# Substitutions in a minibinder against a Chloroflexota SDR oxidoreductase

The target was an SDR family oxidoreductase from Chloroflexota, possibly just one domain of the protein. The site spanned several strands and their neighboring helices and loops. The binder had 63 residues, with two helices followed by two strands.

Target: MGKNLHSLLNNAGIVREDTPKPIWEITDESWKTGIEVNLSTAFYCSRAVSKHMADRGNGKIINVSSGFGFRGGRDNYMYCAGKGGIVNLTRVLATSLGRYGIQTNCIVPGFIPTEVTDPNSERSKTRGRFIPIGRVGTPPEIGP

Starting binder: MTLEEQIRAAVRSYLGDDYTEEDFQKYLKMFKKAEKLSDENANKYTADFISLDEDGNVIVRVD

The two are predicted to dock like this:
């Protein structure tokens, strides 16, 4: 019944940053806006649907992070911190809401795999590096 | 709001107003996999992280 089956896609926005700036030039307002857009909105949306999903005994929450949620990019403070927060918010939602029949997972555009640090892994036949496929507000950090 | 509209909003937010249908299909593929994993693993209390490799194949990182 219904294609969504009570799914929420938590689309945390992207604050496009101007030229990268050193940390001492990041204003409080810029920091707060970046965290609000890239992280807090996902919490607000998850909170807004969770009681209803729990009362029904089912629900699906799908967050959107980034490769920069797993690795830092030079001078990309708010985006990396926000998307890193999405990674761990996804985990805490899965752990905390699973008993209510709510499943929580995450889409990671531009994910950078960890195989680069283990040349003898099952992935040794592949280069173990990732190139972003889409355009994002910031480039992912690539390291074969 | 329909699923398609939600995904297009996500793509627009992530990639800007000039995103392509190919971009939309990539996000759709990841979303569909995440949704399917949610159905298949109803007893799971951990999150999976879903991406695409450079060839467009789904990668699932089991946390």
């Amino acid at each position: 019944m219904g294609k969504n089956l009570h799914s929420l896609l938590n689309n945390a926005g992207i604050v496009r940053e101007d030229t990268p700036k050193p940390i001492w030039e990041i204003t409080d307002e810029s920091w707060k806006t970046g965290i609000e857009v890239n992280l807090s909105t996902a919490f607000y949306c998850s909170r807004a649907v969770s009681k209803h999903m729990a009362d029904r005994g089912n629900g699906k929450i799908i967050n959107v992070s980034s490769g920069f949620g797993f690795r830092g990019g030079r001078d990309n403070y708010m985006y990396c911190a926000g998307k890193g927060g999405i990674v761990n918010l996804t985990r805490v939602l899965a752990t905390s809401l699973g008993r209510y029949g709510i499943q929580t997972n995450c889409i990671v555009p531009g994910f950078i795999p960890t195989e680069v640090t283990d040349p003898n892994s099952e992935r040794s036949k592949t280069r173990g590096r990732f190139i972003p496929i889409g355009r994002v507000g910031t480039p992912p950090e690539i390291g074969p | 709001m329909t699923l398609e509209e939600q995904i297009r909003a996500a793509v627009r937010s992530y990639l800007g107003d000039d995103y392509t249908e190919e971009d939309f299909q990539k996000y759709l593929k990841m979303f569909k996999k995440a949704e399917k994993l949610s159905d298949e693993n109803a007893n799971k209390y951990t999150a999976d992280f879903i991406s695409l490799d450079e060839d467009g194949n789904v990668i699932v990182r089991v946390d």

All structures and binding changes here were computational predictions, not observations. Each round altered the working design, meaning the best binder up to that point.

## Round 1: Tyr14 to Val, Tyr19 to Trp, Lys26 to Met, Phe49 to Ser

Tyr14, in the binder's first helix, lay against target Ile14, Val64 and Pro109. Phe49, in its first strand, nestled among target Phe70, Val87, Thr90, Arg91, Cys106 and Val108. Tyr19 and Lys26 had no stable contacts.

These substitutions produced a large predicted loss in binding, leaving no reliable pose. Removing two interface rings was the likely cause, though their shares could not be separated.

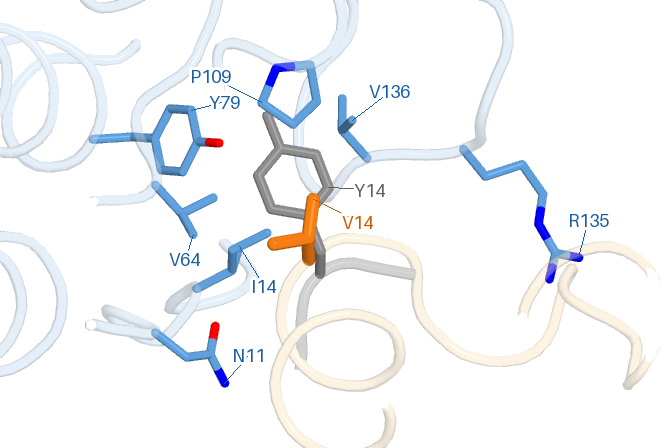
Tyr14 to Val, overlaid on the earlier pose near target Ile14, Val64 and Pro109, with the old side chain gray, the new one orange and target residues blue. Each close-up shows one of several predicted models, with close polar atoms joined by dashes; the description keeps to bonds found in a majority of the models.

## Round 2: Met30 to Leu, Ser38 to Thr, Ala47 to Val, Arg61 to Glu

In the second helix, Met30 touched target Ile107 and Pro109, while Ser38 met target Lys60 and Gln103 and hydrogen-bonded to Asn105. Ala47 rested on target Thr90, and Arg61 grazed target Phe70 and Phe111.

With these applied, binding was expected to weaken sharply. The complex could not be placed with confidence, perhaps because branched side chains crowded close-fitting positions.

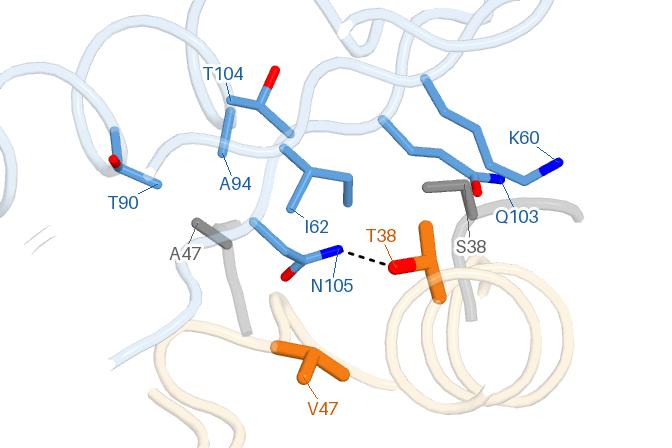
Ser38 to Thr and Ala47 to Val near target Lys60, Thr90, Gln103 and Asn105.

## Round 3: Met1 to His, Ala9 to Gln, Leu15 to Glu, Ser51 to Leu

Ser51, in the first strand, sat against target Val108 and Phe111. Ala9 brushed target Asn11, while Met1 and Leu15 made no lasting contact.

This set was a major predicted setback, again without a dependable pose. Leucine may have been too bulky at 51, or glutamate at 15 may have unsettled the binder's fold.

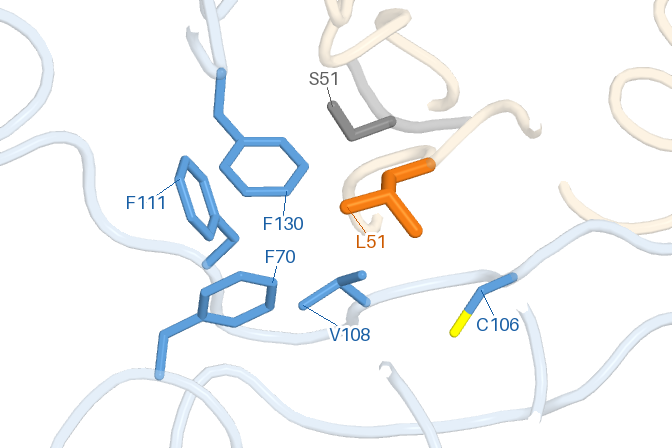
Ser51 to Leu beside target Val108 and Phe111.

## Round 4: Tyr14 to Phe, Lys44 to Arg, Ala47 to Val, Asp48 to Phe

Asp48's backbone hydrogen-bonded to target Asn105 and Cys106, and Lys44 skimmed target Gln103. Tyr14 and Ala47 sat as described above.

Modelled binding appeared diminished. Phe48 kept backbone pairing, but the binder shifted: Phe14 moved to target Asn11 and Pro132, Val47 made only glancing contacts, and Arg44 had none that held. Binder Tyr27, Met30 and Phe31 lost hydrophobic contacts, which probably outweighed gains elsewhere.

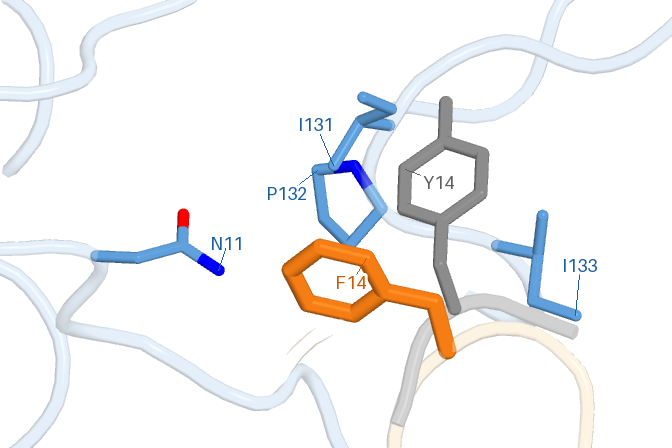
Tyr14 to Phe near target Asn11 and Pro132, with the old binder overlaid on the new pose.

## Round 5: Ala10 to Val, Tyr14 to Glu, Ala47 to Pro, Ile50 to Val

Ala10 touched target Asn11, and Ile50 paired through its backbone with target Cys106 and Val108. Tyr14 still covered its hydrophobic patch, and Ala47 met target Thr90.

The prediction was that this set strongly disfavored complex formation, and no trustworthy pose emerged. Glutamate may have suited the patch poorly, or proline may have distorted the entry to the strand.

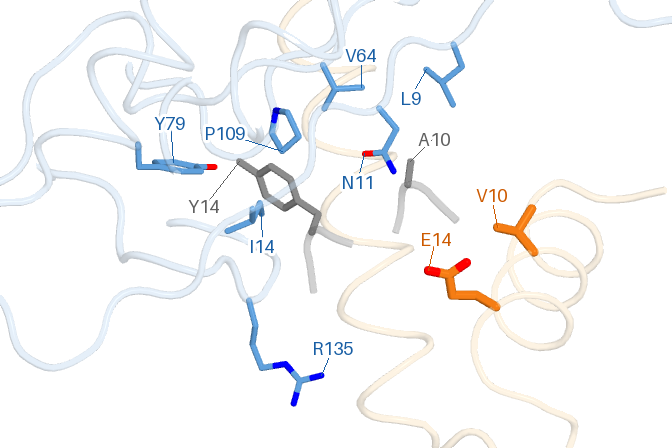
Tyr14 to Glu and Ala10 to Val, overlaid on the earlier pose near target Asn11, Ile14, Val64 and Pro109.

## Round 6: Leu15 to Phe, Lys26 to Asn

Neither helical residue was in regular contact with the target.

The pair produced a large computed loss in binding, with no credible pose. Contacts did not explain this, though disturbed packing within the binder was possible.

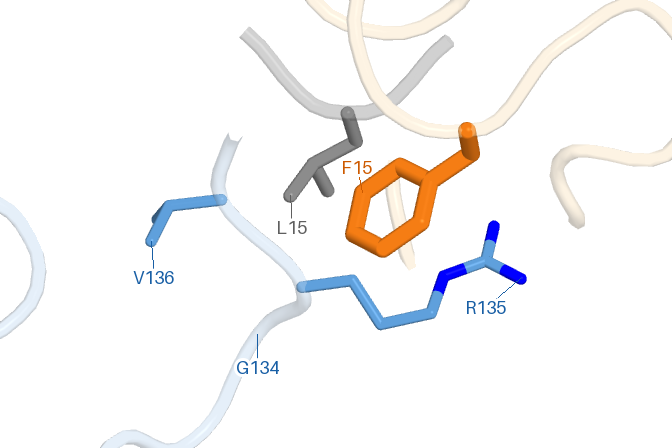
Leu15 to Phe, overlaid on the earlier pose near target Gly134, Arg135 and Val136.

## Round 7: Tyr27 to Trp, Asp48 to Tyr

Tyr27, in the second helix, touched only target Pro109. Asp48 engaged target Asn105 and Cys106 through its backbone.

With both applied, binding was expected to strengthen, and this became the working design. In a shifted pose, Trp27 spanned target Val64, Ile107 and Pro109. Tyr48 kept the backbone bonds and also leaned on target Asn105. Either ring could have helped by burying more surface.

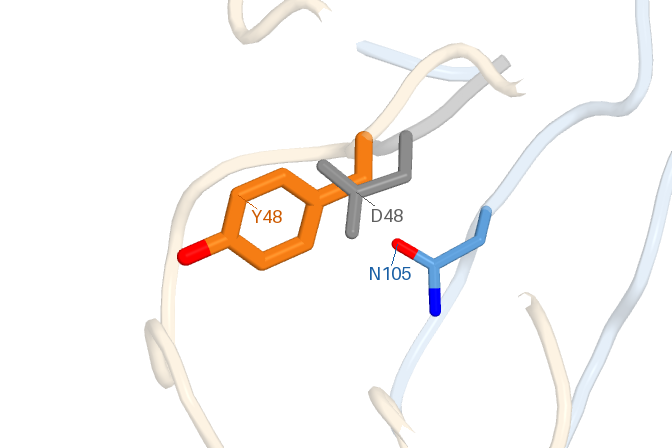
Asp48 to Tyr beside target Asn105.

## Round 8: Ser13 to Phe, Tyr14 to Trp, Ile50 to Val, Glu54 to Asn

Tyr14 now rested on target Pro109, and Ile50 touched target Ile107 alongside its backbone pairing. Ser13 skimmed the target loop around Gly13, and Glu54 grazed target Glu115.

The set was neutral for predicted binding and was not kept. Phe13 reached target Gly13, Ile14 and Arg135, while Trp14 spread across Ile14, Val64 and Lys83 and hydrogen-bonded to Asn11. Val50 lost target Ile107, and Asn54 held no contact. Gains and losses may have cancelled.

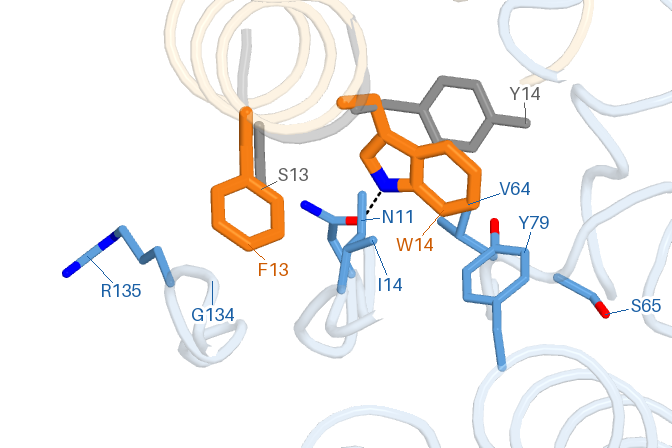
Tyr14 to Trp and Ser13 to Phe near target Asn11, Ile14, Val64 and Arg135, with the old binder overlaid on the new pose.

## Round 9: Asp23 to Glu, Ser51 to Asp

Asp23 had no persistent target partner, and Ser51 touched target Val108.

Computed binding appeared reduced. Glu23 stayed free, while Asp51 hydrogen-bonded to the backbone of target Phe111 and Ile112. The pose moved, and binder Tyr14 left target Pro109. The new bonds may not have repaid the cost of shielding a charge from water.

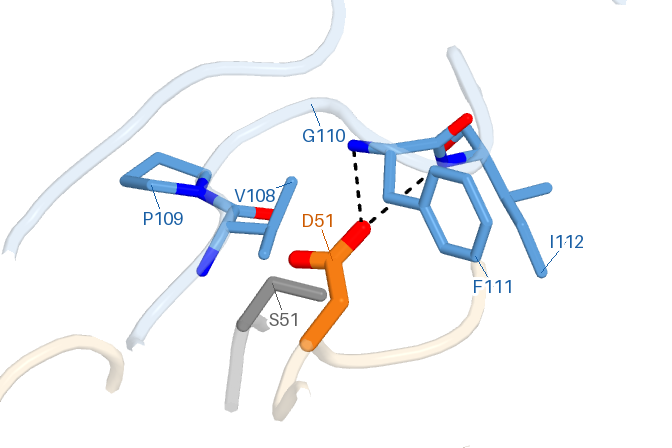
Ser51 to Asp near target Val108, Phe111 and Ile112.

## Round 10: Trp27 to Tyr, Leu52 to Met

Trp27 covered target Val64, Ile107 and Pro109, whereas Leu52 had no stable contact.

This pair likely disfavored complex formation, according to the prediction. Tyr27 retained only target Pro109, and Met52 merely brushed target Phe111. That suggested tryptophan's reach mattered, although the reversal was not tested alone.

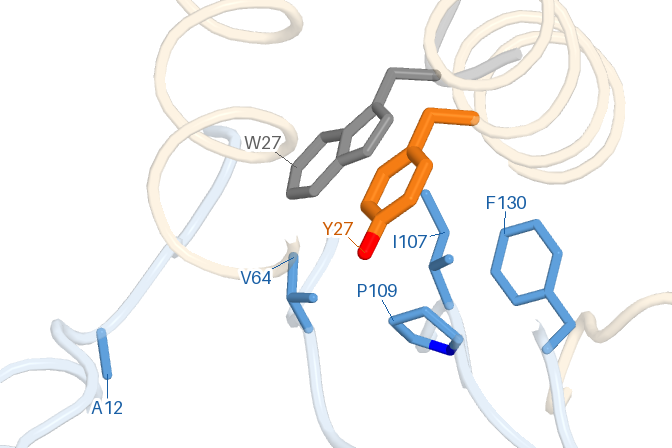
Trp27 to Tyr near target Val64, Ile107 and Pro109.

## Round 11: Ser13 to Thr, Tyr14 to Lys, Phe31 to Leu, Glu54 to Phe

Phe31, in the second helix, lay against target Leu8 and Ile62, and Tyr14 against target Pro109. Ser13 and Glu54 made only light contacts.

These substitutions produced no net change in predicted binding and were dropped. Leu31 met target Leu9, Ile62 and Ile107, Thr13 met Ile14, and Phe54 grazed Thr114. Lys14 hydrogen-bonded to target Tyr79 but approached target Lys83, so repulsion may have offset any gains.

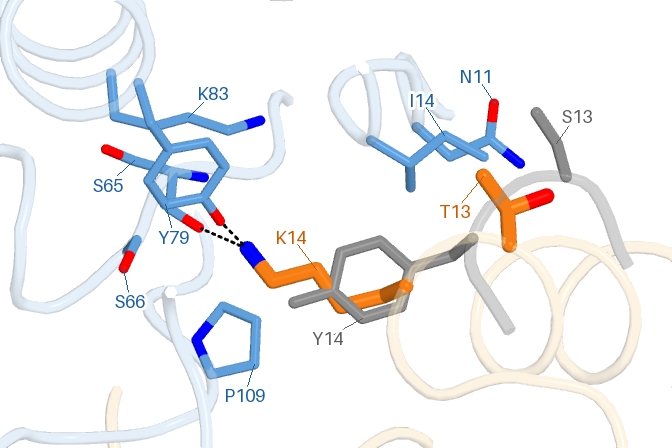
Tyr14 to Lys and Ser13 to Thr near target Ile14, Tyr79 and Lys83.

## Round 12: Ser51 to Asp

Ser51, lying against target Val108, was this time changed alone.

Binding was expected to weaken. Asp51 touched target Val108 and Phe111 in a shifted pose, without the hydrogen bonds of round 9. This isolated aspartate as unfavorable, probably because its neighbors were hydrophobic.

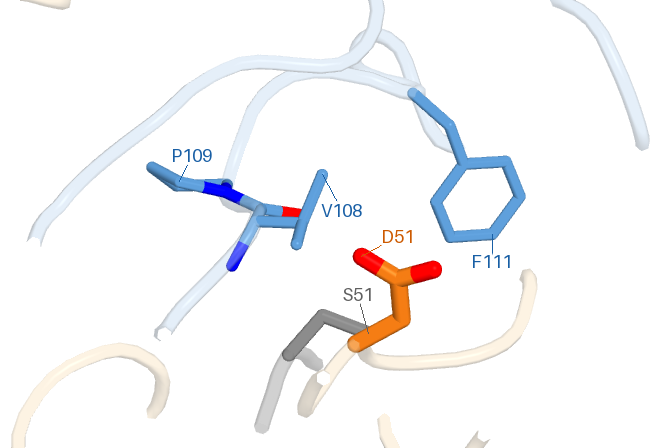
Ser51 to Asp near target Val108, Pro109 and Phe111.

## Round 13: Ile7 to Val, Lys26 to Arg, Ser38 to Ala, Arg61 to Leu

Ser38 touched target Lys60 and Gln103 and hydrogen-bonded to Asn105. Ile7 grazed target Leu8, Arg61 in the second strand grazed target Phe70, and Lys26 had no steady partner.

The set was a predicted improvement, and all four were carried forward. Ala38 gave up the hydrogen bond but kept the other contacts. Leu61 settled against target Phe111, and binder Ser51 gained a hydrogen bond to the backbone of target Val108. Val7 brushed target Leu9, and Arg26 stayed free. Better hydrophobic packing plausibly helped, but no substitution could be credited alone.

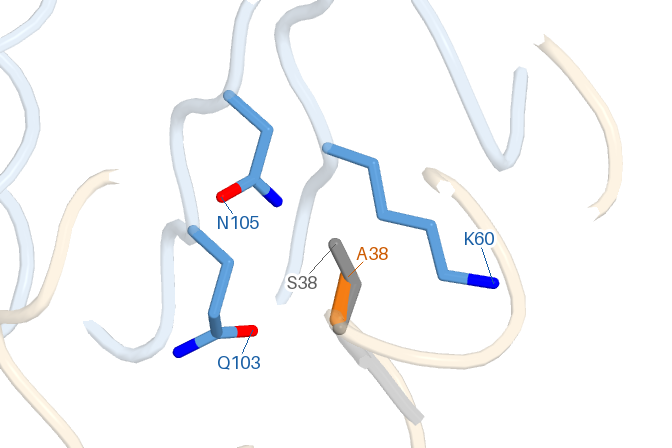
Ser38 to Ala near target Lys60, Gln103 and Asn105.

## Round 14: Trp27 to Arg, Thr46 to Ser

Trp27 lay across target Val64 and Pro109. Loop residue Thr46 skimmed target Ala94, Thr104 and Asn105.

Modelled binding appeared greatly diminished. Ser46 kept those light contacts, but Arg27 made none that lasted, and binder Tyr14 also left target Pro109. Uncovering this hydrophobic patch probably cost more than a new salt bridge from binder Glu35 to target Lys60 returned.

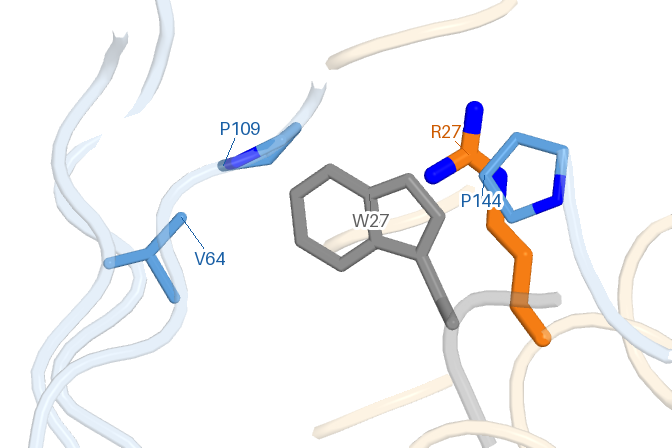
Trp27 to Arg near target Val64 and Pro109.

## Round 15: Phe31 to Val

Phe31 touched target Leu9, Ile62 and Ile107.

This substitution was predicted to favor complex formation, and it was kept. Val31 retained target Leu9 and Ile107. As the pose shifted, binder Tyr14 traded target Pro109 for contact and a hydrogen bond with Lys83, and binder Glu35 settled against target Lys60. The smaller side chain perhaps let the helices seat better.

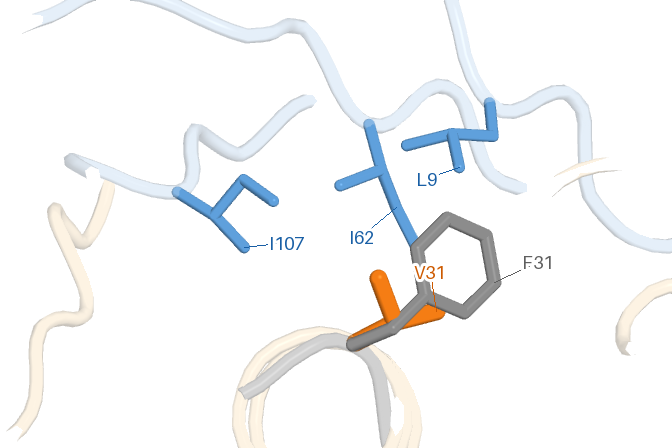
Phe31 to Val near target Leu9, Ile62 and Ile107, with the old binder overlaid on the new pose.

## Round 16: Ala10 to Tyr, Glu22 to Tyr, Asp55 to Gln, Val60 to Ile

Ala10 sat against target Leu9 and Asn11. The other three had no consistent target contacts.

The set produced a predicted loss in binding. Those three positions remained unengaged, while Tyr10 additionally reached target Ile14. Binder Tyr14 lost target Val64 and Lys83, suggesting that the new ring had displaced it.

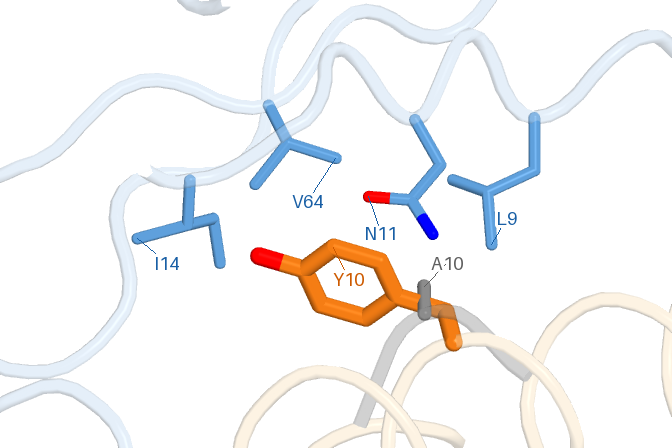
Ala10 to Tyr near target Leu9, Asn11, Ile14 and Val64.

## What this target wants from a binder

The best design came from round 15, with a confidently modelled interface and far better predicted binding than the start. It carried Ile7 to Val, Lys26 to Arg, Tyr27 to Trp, Phe31 to Val, Ser38 to Ala, Asp48 to Tyr and Arg61 to Leu.

Final binder: MTLEEQVRAAVRSYLGDDYTEEDFQRWLKMVKKAEKLADENANKYTAYFISLDEDGNVIVLVD

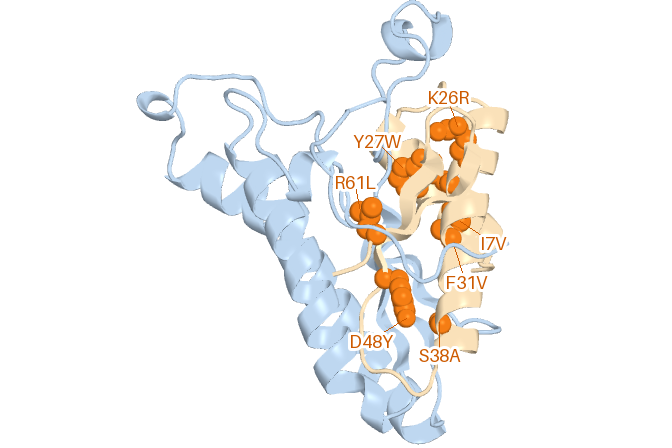
The final complex, with the target pale blue, the binder pale orange and side chains that differ from the start as orange spheres.

The predictions favored a binder strand paired with target Cys106 and Val108 through Tyr48 and Ile50, with Phe49 between them filling a largely hydrophobic pocket. On the helices, they favored tryptophan at 27 over target Val64, Ile107 and Pro109, Met30 beside it, and valine rather than phenylalanine at 31. Tyr14 met target Val64 and Lys83, although tryptophan and lysine there each appeared in neutral sets. Binder Asp39 and Asp63 formed salt bridges with target Lys60 and Arg91, but were never varied.

The best design kept small residues at binder positions 10, 38, 47 and 51. The clearest thing to avoid was aspartate at 51. Evidence from combined substitutions also argued against arginine at 27, serine at 49, bulk at 10 or 47, and replacing Leu15.